Engineer: The target is a response regulator transcription factor from Paenibacillus, possibly just one domain of it.

Target sequence: MRVGIVDDQQLVRHGFITLLTDKEDMEVVGEASDGREAVLLADRACPHALLMDVQMPEYSGIDATREILATCRTARLSF

Starting nanobody, numbered sequentially along the chain: EVQLQASGGGLVQPGGSLRLSCAASGIAVSSATMSWYRQAPGKQREVVATISTDGKPAYQDSVEGRFTISRDMAKNTVYLQMNSLKPEDTAVYFCNALRFGGTYRNYWGQGTQVTVSS

Computed backbone of the complex, before any changes:
């Protein structure tokens, strides 16, 4: 399963990437620190899912999800 | 072959200091997010500090202000300066390299024991 990680806190984001990268059935294909970067990531890599922090700014998170769904069939999963 | 060699652990009294070193080979420390993790007996391994490829550090709340992560590109080595040590910091400390090349790959070093005790 190809996933992208979206979180505005560097320590948390890299900790999740490390954890998921140790899983045999997971492939982390990119990271993003906000909703705009998440859209760029989705467009570039078309991951199966984006794992997003629910506490990111609502405005950018909602707009990013809408744009991602318009270009890729990527699922959004909240932490 | 990527290898990470952690060293510098030991026994210190509360309030003391230690400096851990992670010598890397087969990978440039500037090309990866370098991190220190720790694992206390009976607990899960937790991230302590990271330094990104652009040199930006980040710290777990419990160590911020006391610990400093840094790197020396000429020696291809990452450091963790640990000041004002507390018994709660007692753990095995591990060096990690997280490198992106289309996907992420992890590399782990062997641990070095840090014991903070009277």
């Amino acid at each position: 399963m190809r996933v992208g990680i979206v979180d505005d806190q560097q320590l948390v984001r890299h900790g999740f990437i490390t954890l998921l990268t140790d899983k045999e059935d997971m492939e982390v294909v990119g990271e993003a620190s906000d909703g705009r970067e998440a859209v760029l990531l989705a467009d570039r890599a078309c991951p199966h899912a984006l794992l997003m922090d629910v506490q990111m700014p609502e405005y950018s998170g909602i707009d990013a999800t809408r744009e991602i769904l318009a270009t890729c069939r990527t699922a959004r999963l909240s932490f | 072959e990527v290898q990470l060699q952690a060293s510098g652990g030991g026994l210190v009294q509360p309030g003391g200091s230690l400096r851990l070193s992670c010598a890397a080979s087969g990978i440039a420390v500037s090309s990866a997010t370098m991190s220190w993790y720790r694992q206390a007996p009976g607990k899960q391994r937790e991230v302590v500090a990271t330094i990104s490829t652009d040199g930006k550090p980040a710290y777990q709340d419990s160590v911020e202000g006391r610990f400093t992560i840094s790197r020396d590109m000429a020696k291809n080595t990452v450091y963790l300066q640990m000041n004002s040590l507390k018994p709660e910091d007692t753990a095995v400390y591990f060096c990690n390299a997280l490198r992106f090349g289309g996907t992420y790959r992890n590399y782990w070093g062997q641990g070095t024991q840090v014991t903070v005790s009277s």

Analyst: All structures and binding effects discussed here are computed predictions, and none comes from measurement.

Engineer: The first design carries p.Asn106Ala in the binder's CDR3. What does the asparagine do, and what happens without it?

Analyst: Asn106 lies against the target's Thr18 and Thr21, with hydrogen bonds to the Thr18 backbone and to Asp22. The change is predicted to improve binding, so this design becomes the reference. Alanine keeps only the contact with Thr21. The lost hydrogen bonds may not have repaid the cost of stripping water from the amide.

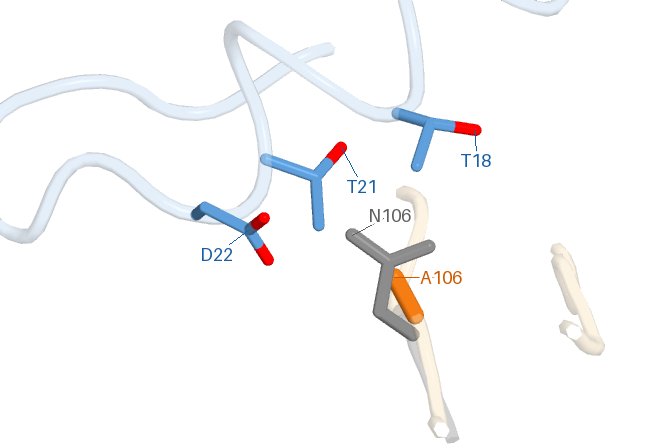
The p.Asn106Ala change near Thr18, Thr21 and Asp22, with the old side chain gray, the new one orange and target residues blue. Throughout, dashed lines are the polar contacts of just the one model drawn; only those that persist from model to model count as bonds in the text.

Engineer: What about p.Leu98Tyr, also in CDR3?

Analyst: Leu98 rests against Ile17 on the target's helix. The tyrosine design is a far poorer predicted binder, and the reference stays. No reliable bound arrangement emerges, so there are no new contacts to interpret. A large ring with a polar tip may simply not fit where leucine does.

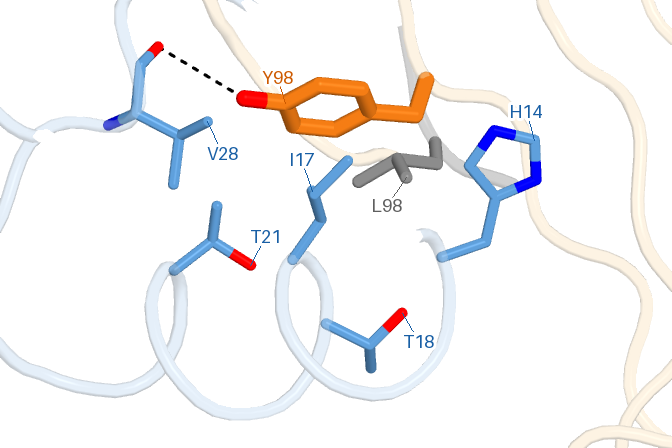
The p.Leu98Tyr change with target residues His14, Ile17, Thr18, Thr21 and Val28.

Engineer: How does p.Lys56Thr in CDR2 fare?

Analyst: Lys56 hydrogen-bonds through its backbone to the target's Gln10. Predicted binding is essentially unchanged, and the reference keeps lysine. Threonine makes the same bond, as one might expect when the main chain supplies it.

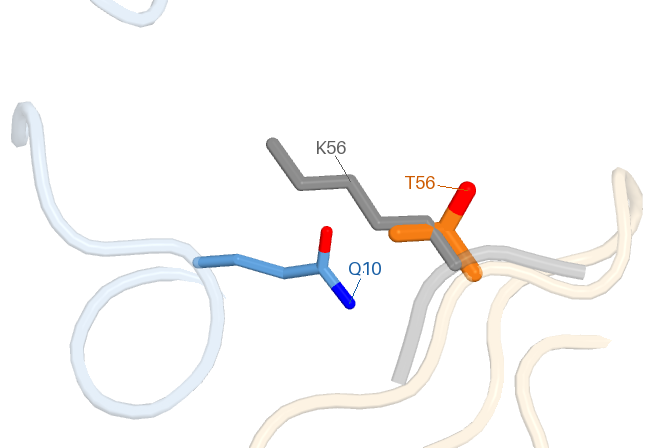
The p.Lys56Thr change beside the target's Gln10.

Engineer: And p.Lys56Asn, replacing that same lysine next to Gln10?

Analyst: Again no real shift in affinity is expected, and the change is not kept. The backbone bond persists with asparagine. Taken together, these substitutions suggest that neither lysine's charge nor its length matters much here.

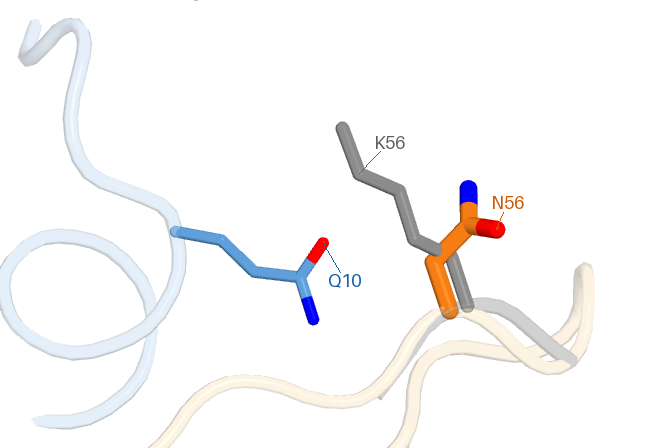
The p.Lys56Asn change beside the target's Gln10.

Engineer: What does p.Tyr59Val do, further along CDR2?

Analyst: Tyr59 only grazes the target's Leu11. The valine design is about as good a predicted binder as the reference, which remains in place. Valine brushes Leu11 just as lightly, so the ring probably contributes little to this interface.

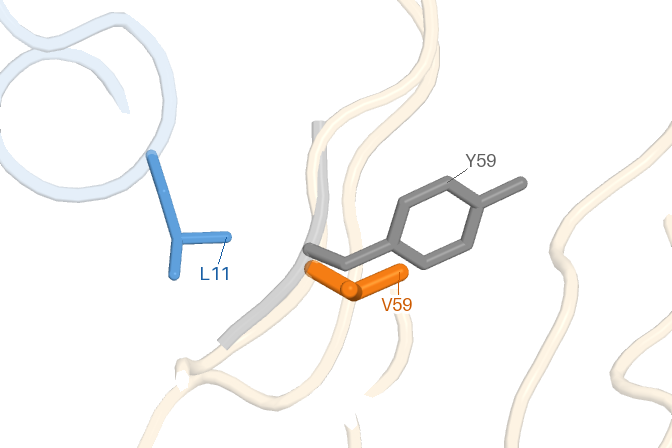
The p.Tyr59Val change near the target's Leu11.

Engineer: Back in CDR3, what follows from p.Tyr104Ile?

Analyst: Tyr104 nestles among the target's Ile17, Val28, Gly30 and Glu31. It hydrogen-bonds to Glu31, and its backbone pairs with that of Val28. Isoleucine is expected to reduce affinity sharply and is not adopted. The complex cannot be modelled with confidence. Hydrophobicity alone seems insufficient, perhaps because a short, branched side chain cannot cover the surface that a flat ring spans.

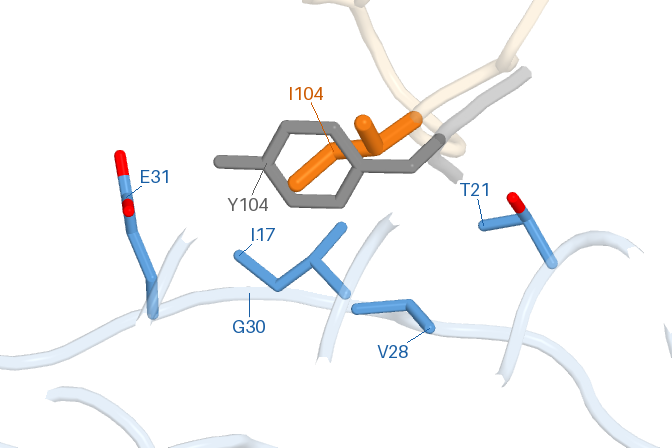
The p.Tyr104Ile change with target residues Ile17, Thr21, Val28, Gly30 and Glu31.

Engineer: How about p.Thr50Asn in CDR2?

Analyst: In the reference, Thr50 sits against the target's Leu11. Asparagine gives a better predicted binder, and it joins Ala106 in the new reference. Asn50 holds on to Leu11 and adds a hydrogen bond to Gln10. Elsewhere, the binder's Thr33 gains a hydrogen bond to the target's His14, and Leu98 comes into contact with that histidine. The short amide appears to have the right reach for Gln10, which may help its neighbors settle against the helix.

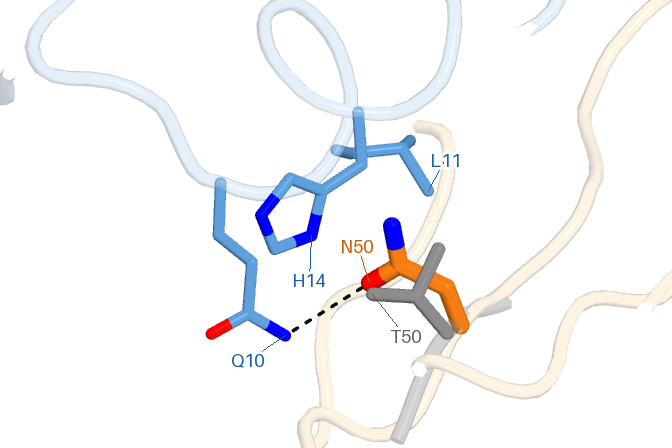
The p.Thr50Asn change with target residues Gln10, Leu11 and His14.

Engineer: On that background, what comes of p.Leu98Phe?

Analyst: Leu98 now touches both His14 and Ile17 of the target. Phenylalanine is predicted to impair binding severely, so leucine stays. The ring contacts Ile17, Thr18 and Thr21 but leaves His14. The binder's Tyr37, Val47 and Phe100 pick up the target's Leu19, Gly15 and His14, respectively, while Thr33 loses His14 altogether and Lys56 loses its bond to Gln10. The extra bulk seems to push the binder into a less favorable seat, even without tyrosine's hydroxyl.

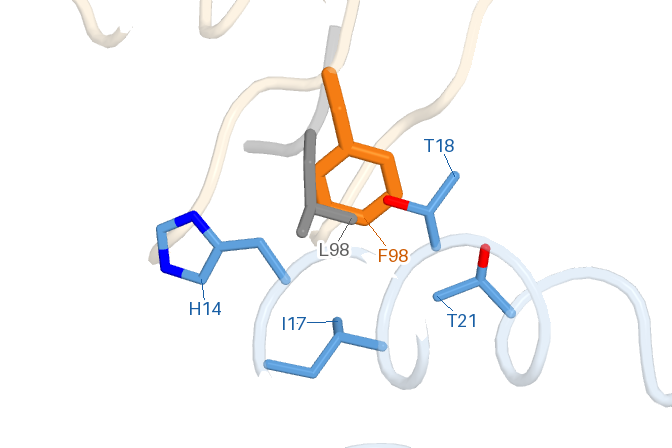
The p.Leu98Phe change with target residues His14, Ile17, Thr18 and Thr21.

Engineer: What is the effect of p.Gly102His in CDR3?

Analyst: Gly102 has only a glancing contact with the target's Val29. Histidine is expected to reduce affinity, and the reference is unchanged. His102 finds no consistent partner. The binder's Phe100 trades Val29 for His14, Ala58 loses Gln10, and Ser52 gains a hydrogen bond to Gln10. Glycine permits backbone angles that other residues resist, so replacing it may reshape the loop.

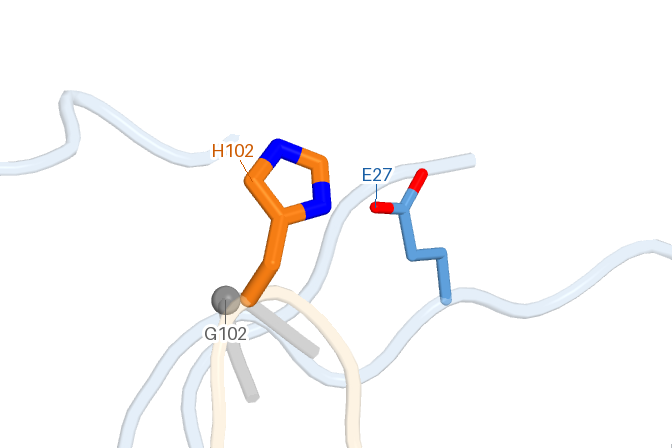
The p.Gly102His change near the target's Glu27.

Engineer: What if the amide at position 50 is lengthened, with p.Asn50Gln?

Analyst: Asn50 hydrogen-bonds to the target's Gln10 and leans on Leu11. The glutamine design is a poorer predicted binder, so asparagine is retained. Gln50 itself does more, touching Gln10, Leu11 and His14 and hydrogen-bonding to both Gln10 and His14. However, the binder loses the bonds from Thr33 to His14 and from Lys56 to Gln10, along with Ala58's contact with Gln10. The longer side chain apparently makes its gains at its neighbors' expense.

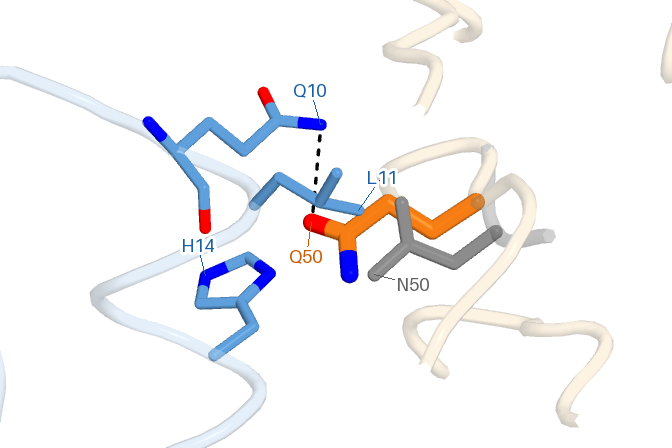
The p.Asn50Gln change with target residues Gln10, Leu11 and His14.

Engineer: How does the design with p.Tyr104Arg compare?

Analyst: Tyr104 still contacts the target's Ile17, Val28, Gly30 and Glu31, hydrogen-bonding to Glu31 and the Val28 backbone. Arginine is predicted to impair binding greatly and is left behind. Although it could in principle pair with Glu31, it makes no lasting contact with the target. The binder's Phe100 and Thr103 also let go of Val29 and Glu27, and new contacts from Ser52 to Gln10 and Ala106 to Thr21 do not compensate. Without the ring, this stretch of CDR3 seems to lose its anchor.

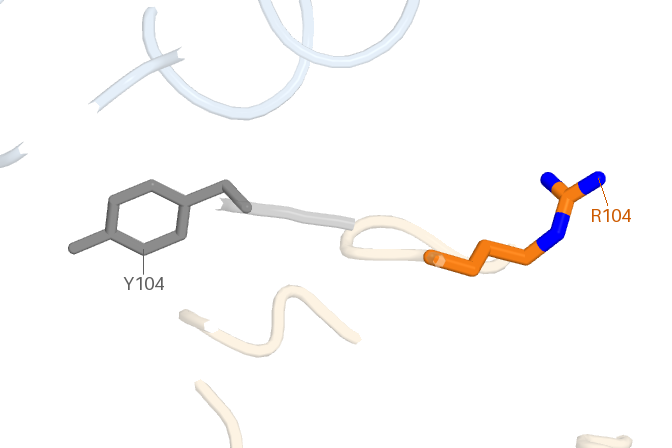
The p.Tyr104Arg change, with the old binder laid onto the new pose and no target residue near enough to draw.

Engineer: What does p.Leu98Tyr do now that Asn50 is present?

Analyst: This time it replaces a leucine lying against the target's His14 as well as Ile17. A large drop in affinity is again expected, and the reference holds. As before, the prediction yields no dependable pose. The apparent mismatch in size therefore persists with either threonine or asparagine at position 50.

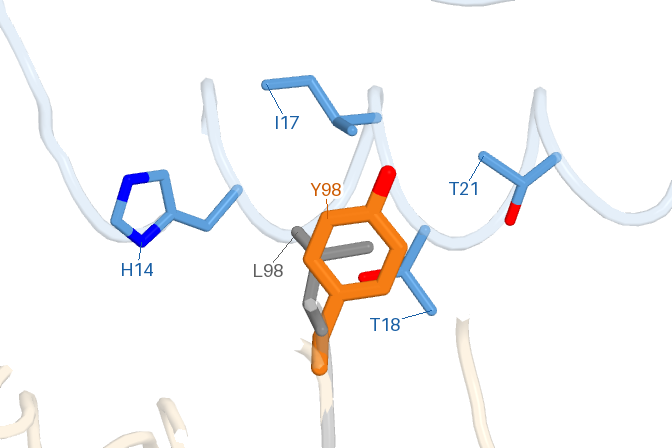
The p.Leu98Tyr change with target residues His14, Ile17, Thr18 and Thr21.

Engineer: And p.Leu98Asn, at the same spot against His14 and Ile17?

Analyst: That design is a much poorer predicted binder, so Leu98 remains. Its placement on the target is too uncertain to assign contacts. Asparagine resembles leucine in outline but is polar, and burying an amide against Ile17 is probably costly. The position seems to need nonpolar character as well as a suitable size.

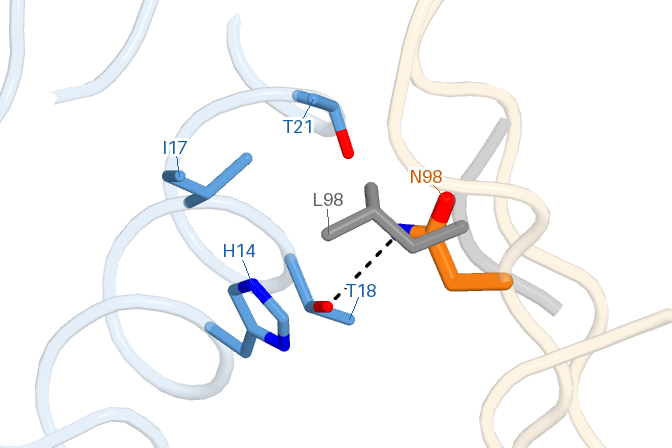
The p.Leu98Asn change with target residues His14, Ile17, Thr18 and Thr21.

Engineer: In CDR1, what happens with p.Thr33Ser?

Analyst: Thr33 presses against the target's His14 and hydrogen-bonds to it. Serine leaves predicted binding about level, and the reference keeps threonine. Ser33 preserves the hydrogen bond but not the packing. The binder's Asn50 shifts its contact from Leu11 to His14, and Ala58 also leaves Leu11. The shared hydroxyl is likely the useful feature, with the methyl group dispensable.

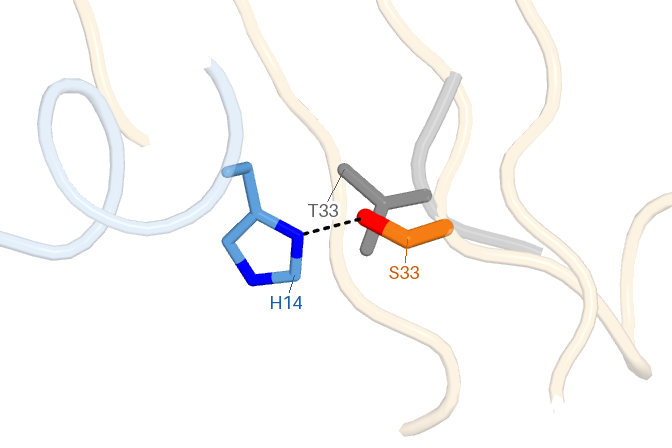
The p.Thr33Ser change beside the target's His14.

Engineer: What about p.Tyr104Phe?

Analyst: It removes the hydroxyl from the tyrosine that lies among the target's Ile17, Val28, Gly30 and Glu31 and hydrogen-bonds to Glu31. This is expected to enhance affinity, and Phe104 enters the reference alongside Asn50 and Ala106. Phenylalanine touches all the same residues and keeps the backbone pairing with Val28, giving up only the bond to Glu31. Given the isoleucine and arginine results, the aromatic ring looks like the essential part. The hydroxyl may cost more to desolvate than its bond returns.

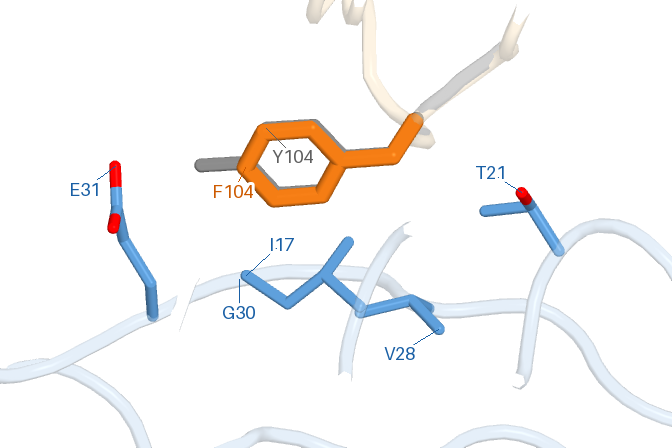
The p.Tyr104Phe change with target residues Ile17, Thr21, Val28, Gly30 and Glu31.

Engineer: How does p.Leu98Val fare against that reference?

Analyst: Leu98 still bridges the target's His14 and Ile17. Valine is predicted to impair binding, plainly though not drastically, and is not carried forward. Val98 contacts Thr18 instead, while the binder's Ala106 touches Thr21. Valine has the nonpolar character but is probably too short to reach leucine's partners.

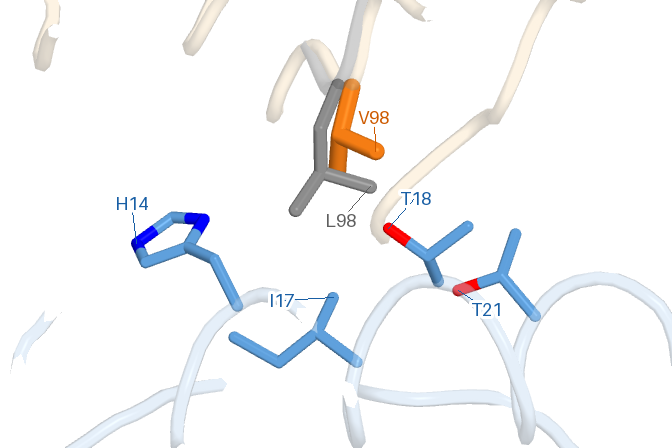
The p.Leu98Val change with target residues His14, Ile17, Thr18 and Thr21.

Engineer: Which design is best overall?

Analyst: The one combining p.Thr50Asn, p.Tyr104Phe and p.Asn106Ala. It is a far better predicted binder than the starting nanobody, although confidence in its modelled interface is only moderate.

Final sequence: EVQLQASGGGLVQPGGSLRLSCAASGIAVSSATMSWYRQAPGKQREVVANISTDGKPAYQDSVEGRFTISRDMAKNTVYLQMNSLKPEDTAVYFCNALRFGGTFRAYWGQGTQVTVSS

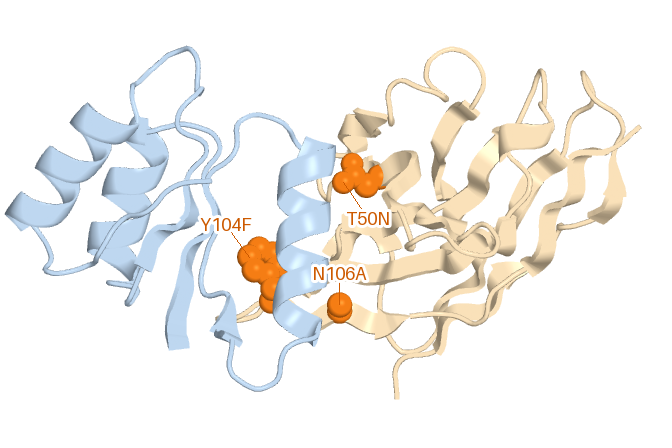
The whole final complex, with the target pale blue, the binder pale orange and side chains that differ from the start as orange spheres.

Engineer: So what does this target want from a binder?

Analyst: The predictions favor a binder that covers the target's helical face from Gln10 to Thr18 and the neighboring stretch from Glu27 to Glu31. Binder positions 98 and 104 are the most sensitive. Position 104 suits an aromatic ring beside Ile17, preferably phenylalanine, with its backbone paired to Val28. Position 98 suits leucine, nonpolar and just long enough for His14 and Ile17.

Around these, the predictions favor a short amide at 50 for Gln10, a small hydroxyl-bearing residue at 33 for His14, glycine over histidine at 102, and alanine over asparagine at 106. Positions 56 and 59 tolerate the substitutions tried. The binder's Tyr37 and Trp108 on Thr18, Val47 on Leu11, Ala58 on Gln10 and Leu11, Phe100 on Val29 and Thr103 on Glu27 complete the modelled interface, though their preferences are untested.

The predictions argue against aromatic, polar or shorter side chains at 98, isoleucine or arginine at 104, and a longer amide at 50. Throughout, they favor a close fit that preserves neighboring contacts over extra hydrogen bonds for their own sake.